# Substitutions in a minibinder against a MarR family regulator

The target was a MarR family transcriptional regulator from Terrabacteria group bacterium ANGP1, or possibly one domain of it.

Target sequence: MARLRRDLIDEILKVRTSIFQAVSAATAPAWMGLELTMSQMKGLRTLAHHGPVTVSRVADALKIGLPTASQLVDRLVQAGLAERGVDPDDRRRILVRLSKRGQQLHDRLSQGPQQFRFWLQRMSAEDLEALHRGYVALARIAVGGNDDATPTEEPPRRGLHVRSQ

Starting binder sequence: PLSERDRFNARYHYFWGLGDGGDDLRDVSDFFDDAVLARIKSAAREMIPLIRRRMRQMSEDDEEYPFLRQFLAELEAFLERHQ

Computed backbone of the complex, before any changes:
């Protein structure tokens, strides 16, 4: 199976995107009847990924003003999805985190890791081992990073990849 | 038939999975092949009128308005870029 390296890379990216789309389709039913606003859903995700954090950090992550972030956090607290607490390392600082209910809701909306695990369990042993080799090799490159100050034209490595879900 | 809220949420759910970590759709769209881009364009064309309808039904002072405007601008820029 002779392929140009560029064609194989393009196919890998296409397959990765198709898998993420399949995750989206499989998890869509959890969003029916959801009464959160778009901003509240963004706030929920931000706190799930970065919490416990200050309101200022929430503002930065969402690229919004501090008053707007404060109002959003207030709404999440009023909905029982977030809570404020004193920073144990600095008692003058207030941190925001998801409540237990907020974390459960985020997990419900983000069923991707469970769906991906289900698909991995259905792979042949040969294919699963090949996938593991590929992920390990790629992870070694990404974690090793470019520690040298080598000039590079490569863009930041942000994109559609879902963290190991 | 779905309520207007449920229709909005179902279509927003699609973009939720694409914009992981809050990334702008423009920043990630270069990683899509043509078939996936076509599906995203179709989803964006369906989403834009839903966003605009919701914005027309609220005051510009509504705390959700800037989030909707930002999302609308993102989708419009994406469609313009990939025409």
């Amino acid at each position: 199976m002779a392929r140009l390296r560029r064609d194989l890379i393009d196919e890998i990216l296409k397959v990765r995107t198709s898998i993420f789309q399949a995750v989206s389709a499989a998890t869509a039913p959890a969003w029916m009847g959801l009464e959160l606003t778009m901003s509240q859903m963004k706030g929920l995700r931000t706190l799930a990924h970065h919490g416990p954090v200050t309101v200022s950090r929430v503002a930065d992550a969402l690229k919004i003003g501090l008053p707007t972030a404060s109002q959003l956090v207030d709404r999440l607290v009023q909905a029982g999805l977030a809570e404020r607490g004193v920073d144990p390392d600095d008692r003058r600082r207030i941190l925001v985190r998801l409540s237990k209910r907020g974390q459960q809701l985020h997990d419900r909306l983000s069923q991707g890791p469970q769906q991906f695990r289900f698909w991995l369990q259905r792979m042949s042993a040969e294919d699963l081992e090949a996938l593991h080799r590929g992920y390990v090799a790629l992870a070694r490159i990404a974690v090793g990073g470019n520690d040298d100050a080598t000039p590079t034209e490569e863009p930041p490595r942000r994109g559609l990849h879902v963290r190991s879900q | 038939p779905l309520s207007e809220r449920d229709r909005f949420n179902a279509r927003y759910h699609y973009f939720w999975g694409l914009g992981d970590g809050g990334d702008d759709l423009r920043d990630v769209s270069d990683f899509f092949d043509d078939a996936v881009l076509a599906r995203i364009k179709s989803a964006a064309r369906e989403m834009i009128p839903l966003i605009r309808r919701r914005m027309r039904q609220m005051s510009e002072d509504d705390e959700e308005y800037p989030f909707l405007r930002q999302f609308l601008a993102e989708l419009e820029a994406f469609l313009e870029r990939h025409q």

All structures and effects on binding described here were computed predictions, and none was measured.

## The loop near target R45 and the surrounding helices

The first mutant carried D20P, in the loop after binder helix 1, where the aspartate only grazed target R45 and H49. The predicted verdict on D20P was reduced binding relative to the starting design, which remained the reference. Proline made only marginal contact with target R45 and R158. It may have been a poor fit because it removed a negative charge beside an arginine and restricted the backbone of the loop.

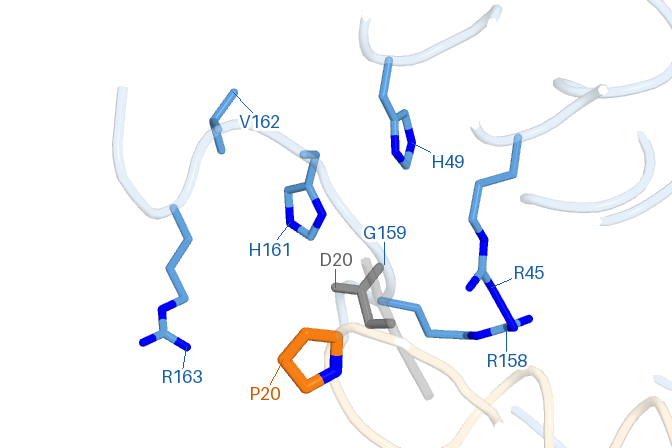
The D20P site is shown with the old side chain in gray, the new one in orange, and target residues, including R45, H49 and R158, in blue. Dashes in these pictures mark polar contacts in a single prediction; a bond that most other predictions lack is treated as absent in the text.

N9M+V28Y altered binder helices 1 and 2. N9 had donated a hydrogen bond to the backbone of target L34, whereas V28 had no consistent contact with the target. For this mutant, binding was expected to be much weaker than that of the reference. The complex could not be modelled with confidence. Methionine cannot replace the side-chain hydrogen bond of asparagine, and tyrosine needs more room than valine, so either substitution could have been responsible.

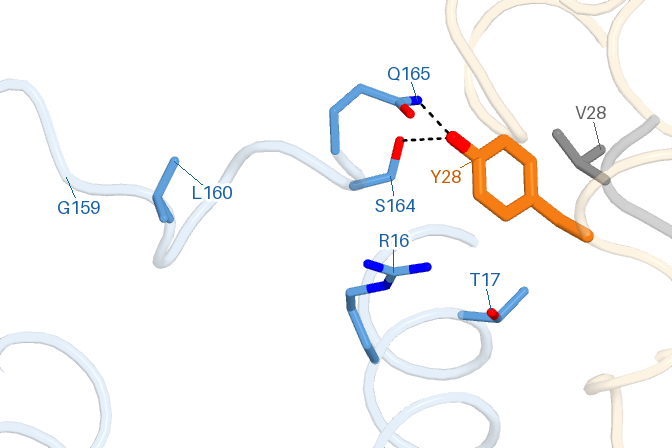
The V28Y site is shown with target residues including R16, T17 and L160.

F67L lay in binder helix 4, where the phenylalanine had rested against target S39, K42, I64 and T68. As far as predicted binding went, F67L was beneficial, and the mutant became the reference. Leucine kept the contacts with target S39, K42 and I64 but not T68. Elsewhere, binder F8 met target M38, and binder E63 gained a hydrogen bond to target S39 and contact with L72, while binder E64 lost its hydrogen bonds to target T37 and S39. A smaller side chain that was still hydrophobic may have let helix 4 settle more comfortably on this surface.

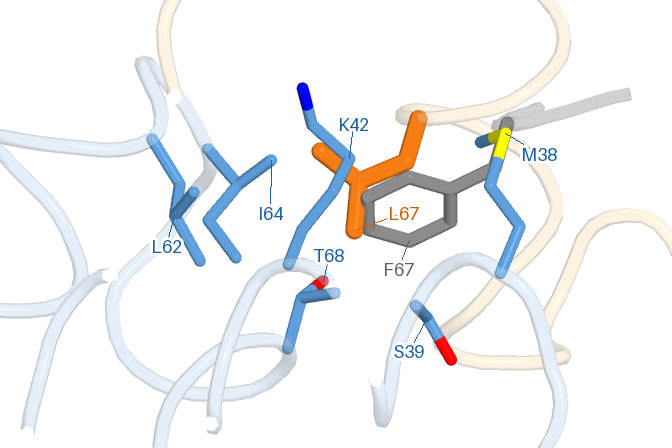
The F67L site is shown with target residues including S39, K42, I64 and T68.

G17M+D20P affected the end of binder helix 1 and the following loop. G17 had made no lasting contact, and D20 had lightly brushed target R45 and H49. The double mutant was predicted to bind far less avidly than the reference. No reliable arrangement of the two chains emerged. Replacing glycine and introducing proline could both have limited the conformations open to this turn, although this mutant alone could not separate their effects.

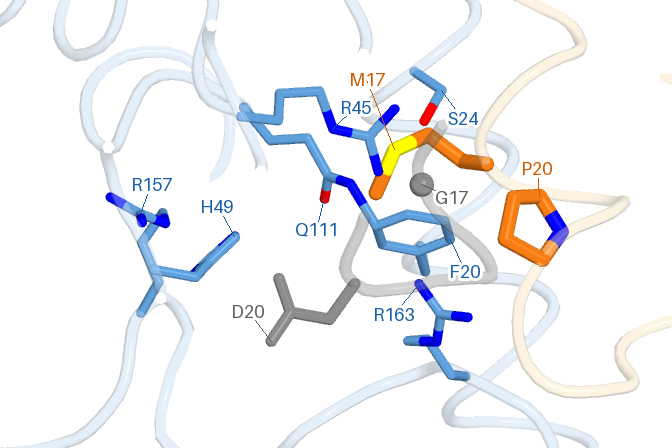
The G17M+D20P sites are shown with target residues including F20, S24, R45 and H49.

D20P was then tested alone on the reference containing L67, again replacing an aspartate at the fringe of target R45 and H49. In silico, it looked like a large downgrade in binding and was not kept. The placement of the binder was uncertain here too, so G17M was not needed to produce that result. The lost charge or the stiffer loop remained plausible causes, but the contacts did not explain why the penalty was greater than on the starting design.

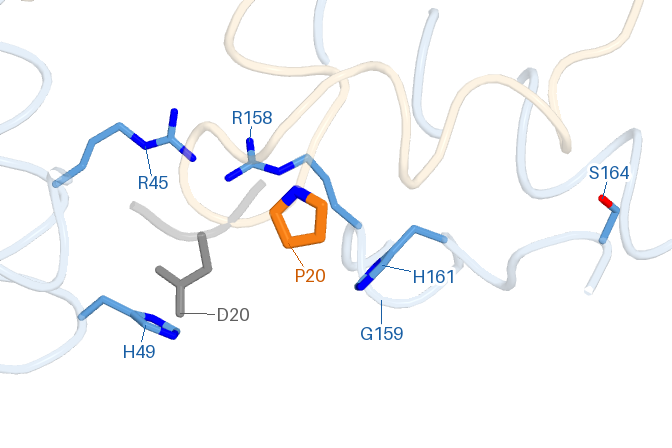
The D20P site in the L67 background is shown with target residues including R45, H49 and R158.

D23Y+R39H replaced a binder loop aspartate that formed a salt bridge with target K42 and a helix 3 arginine that leaned on target Q21. The computed binding verdict for the pair was neutral, and the reference was retained. Y23 lay against target R163 in place of the salt bridge, while H39 stayed on target Q21 and added a hydrogen bond to it. Binder P66 lost contact with target I64. The gains and losses may have offset each other, or these contacts may have contributed little.

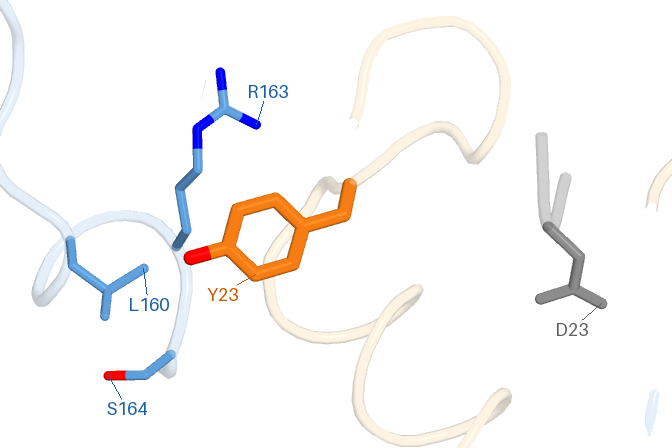
The D23Y site is shown with target L160, R163 and S164, with the old binder superimposed on the new pose.

## Helix 4 and the contacts of helices 1 and 3

E63P was introduced near the start of binder helix 4. The glutamate had formed a hydrogen bond with target S39 and a salt bridge with R75, and had lain along T68, Q71, L72 and R75. The predicted verdict on E63P was sharply reduced binding, so it was not carried forward. The mutant gave no trustworthy model of the complex. Proline can make neither polar interaction, and this particular binder background may have been unable to compensate.

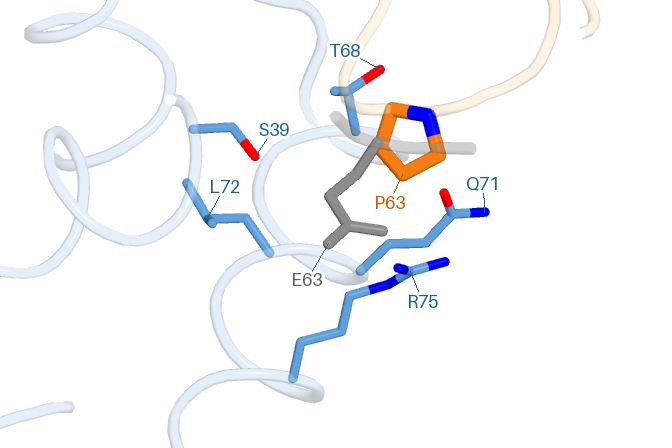
The E63P site is shown with target S39, T68, Q71, L72 and R75.

A10L enlarged a residue of binder helix 1 that had no persistent contact with the target. Binding of this mutant was expected to be far weaker than that of the reference. With no dependable pose, the contacts offered no explanation. One possibility was crowding, since the position lay between binder N9 and H13, both of which sat close against the target. A lack of contacts evidently did not guarantee room for a larger side chain.

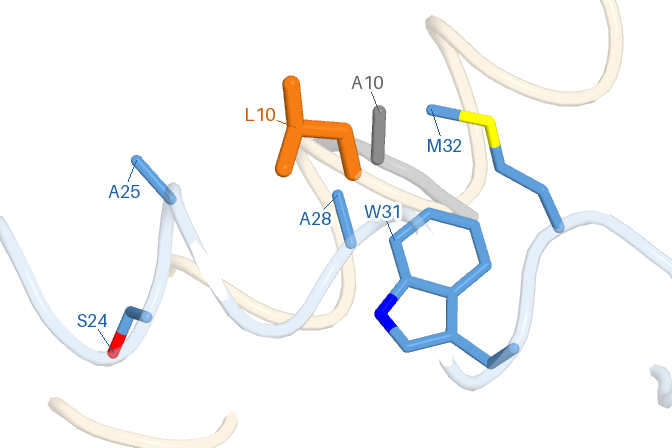
The A10L site is shown with target S24, A25, A28, W31 and M32.

V36Q, in binder helix 3, replaced a valine that touched target T17. In terms of predicted binding, the substitution was neutral, and the reference stayed the same. Glutamine rested on target T17 as valine had. Because threonine presents both a methyl and a hydroxyl group, this spot may accept either a small hydrophobic side chain or a longer polar one.

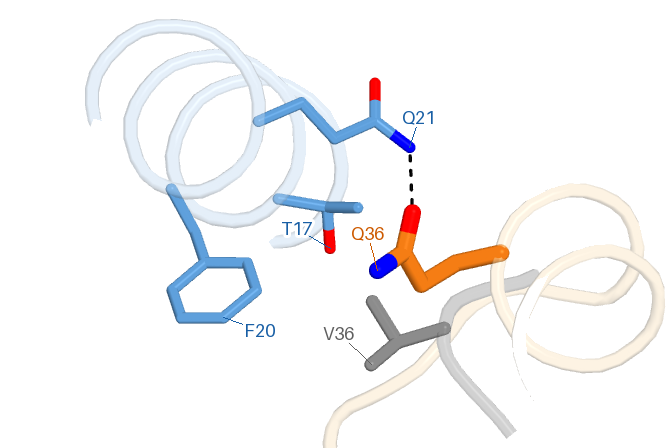
The V36Q site is shown with target T17, F20 and Q21.

A35E+P66V combined substitutions in binder helices 3 and 4. A35 had no regular partner on the target, and P66 had sat against target I64. The model indicated that this mutant should bind more avidly than the reference, which it replaced, with L67 retained. E35 only just reached target K14, and V66 packed against target T68. Binder E64 gave up packing on target S39 but regained a hydrogen bond to it and gained contact with M38. Valine may have regularized helix 4 by restoring a backbone NH, and glutamate may have added a weak attraction to the lysine. Neither was tested alone, so the gain belonged to the pair.

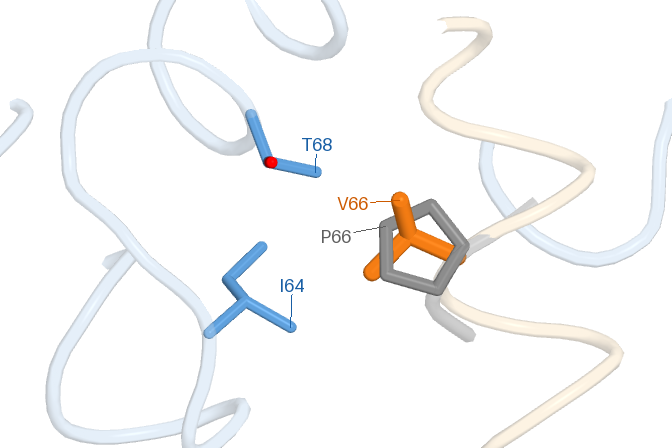
The P66V site is shown with target I64 and T68.

E63P was next tested on the reference containing E35, V66 and L67. Here the glutamate had hydrogen-bonded to target S39, touched L72 and R75, and formed a salt bridge with R75. This time the computed effect on binding looked negligible, and the reference was unchanged. The binder shifted, with P63 lying against target T68, Q71, L72 and R75. Binder L2 reached target M32, binder N9 met target W31, and the backbone of binder H13 hydrogen-bonded to target S24. H13 lost its hold on target T27, and binder Q70 lost its hydrogen bond to the backbone of target L62.

The new packing may have made up for the lost polar contacts. Proline is often tolerated at the start of a helix, perhaps more readily here once the nearby P66 was gone. The contrast with the earlier E63P mutant suggested that the need for glutamate depended on the background.

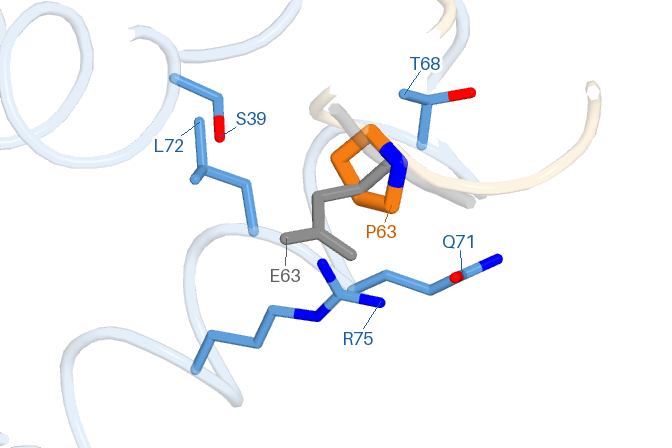
The E63P site in the background containing E35 and V66 is shown with target S39, T68, Q71, L72 and R75.

## The aromatic face and flanking charges

Y12M replaced a tyrosine of binder helix 1 that was nestled against target W31, M38 and M41. The predicted binding verdict was strongly unfavorable, and the substitution was dropped. Methionine still touched target W31 and M38 but no longer reached M41. A broad, rigid ring probably filled this hydrophobic patch better than a narrow, flexible chain.

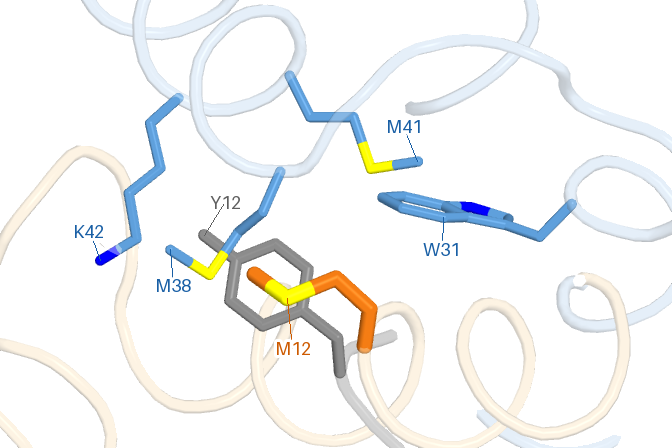
The Y12M site is shown with target W31, M38, M41 and K42.

D33E+E63M altered two acidic binder residues. D33, in the loop before helix 3, had touched target L13 and formed a salt bridge with R16, while E63 had engaged target S39, L72 and R75 as before. The computed verdict was reduced binding, and the reference stood. E33 only skimmed target L13, R16 and T17, and M63 lay on target Q71, L72 and R75 without polar bonds. Binder N9 gained contact with target W31, and binder V36 with target F20. Both salt bridges were lost, but since this background had tolerated proline at position 63, the longer side chain at position 33 may have mattered. The two effects were not isolated.

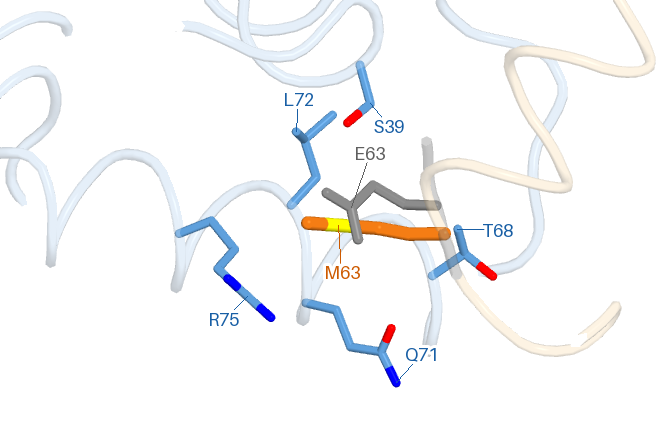
The E63M site is shown with target S39, T68, Q71, L72 and R75.

F8I+W16E replaced two aromatic residues of binder helix 1. F8 had rested on target M38, and W16 had spanned target W31, M41, R45 and H106, with a hydrogen bond from its backbone to R45. Binding was expected to be much weaker than that of the reference, which was kept. I8 made no stable contact, and E16 formed only a salt bridge with target R45. The binder moved: its D6 and N9 lost their hydrogen bonds to the backbone of target G33 and L34, and its Y12 left target W31. In exchange, binder L2 met target M32, and binder N9 touched target W31 and bonded to the backbone of L36. These gains and the salt bridge apparently could not replace the aromatic packing, although the share of each substitution was unknown.

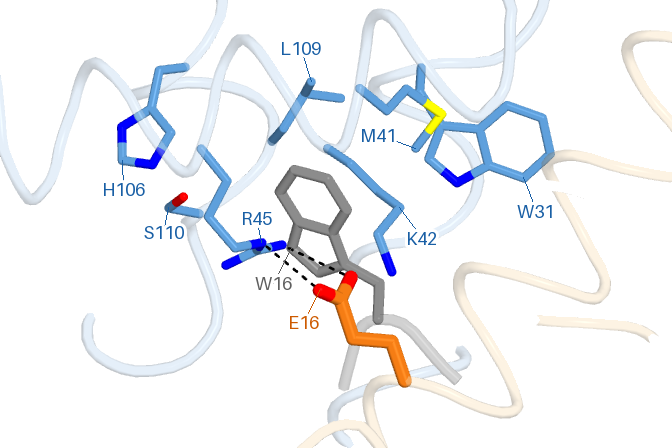
The W16E site is shown with target residues including W31, M41, R45 and H106.

L18F+F71H changed hydrophobic residues in binder helices 1 and 4, which had contacted target F20 and M38, respectively. For predicted binding, the pair was highly detrimental and was not adopted. The position of the binder could not be established. Phenylalanine might have crowded target F20, or the more polar histidine might have suited target M38 poorly.

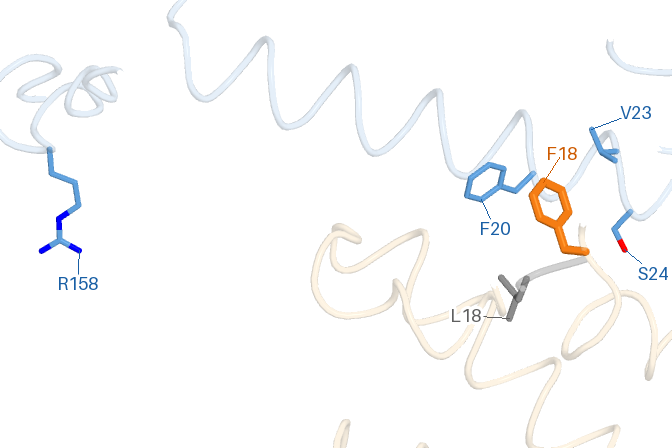
The L18F site is shown with target F20, V23, S24 and R158.

## The interface as a whole

The best design carried A35E+P66V+F67L. It was predicted to bind far better than the starting design, and its interface was modelled with confidence.

Final binder sequence: PLSERDRFNARYHYFWGLGDGGDDLRDVSDFFDDEVLARIKSAAREMIPLIRRRMRQMSEDDEEYVLLRQFLAELEAFLERHQ

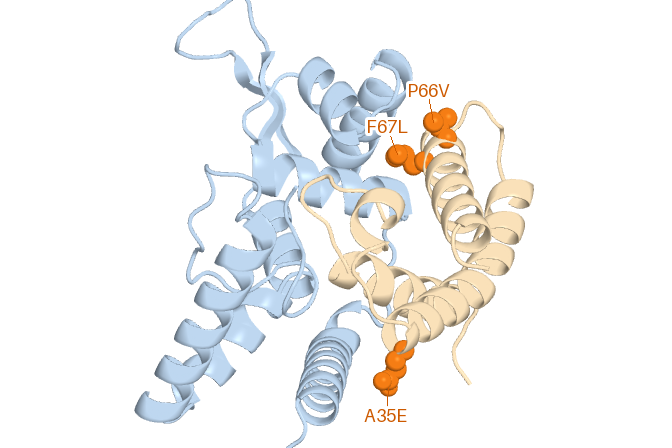
The final complex is shown with the target in pale blue, the binder in pale orange, and side chains that differ from the start as orange spheres.

The predictions favored large hydrophobic side chains over target W31, M38 and M41. Binder Y12 and W16 covered this patch, with F8, L68 and F71 around target M38 and L18 on target F20. The evidence for an aromatic ring was clearest at position 12, as the others were changed only in pairs or not at all. On helix 4, leucine was favored over phenylalanine at position 67, and valine at position 66 was favored in combination with glutamate at position 35.

Polar contacts surrounded this core in the final model. Binder D6, N9 and Q70 bonded to the target backbone, and binder H13 and E64 bonded to target hydroxyl groups. Binder R5 paired with target E35, while binder D20, D33 and D62 paired with target R45, R16 and R75, respectively. Binder E63 also paired with target R75, although its importance varied with the background.

Binder position 36 tolerated glutamine, and positions 23 and 39 tolerated a joint change. The predictions argued against proline at position 20, added bulk at position 10, and trading the aromatic face of helix 1 for slimmer or charged side chains.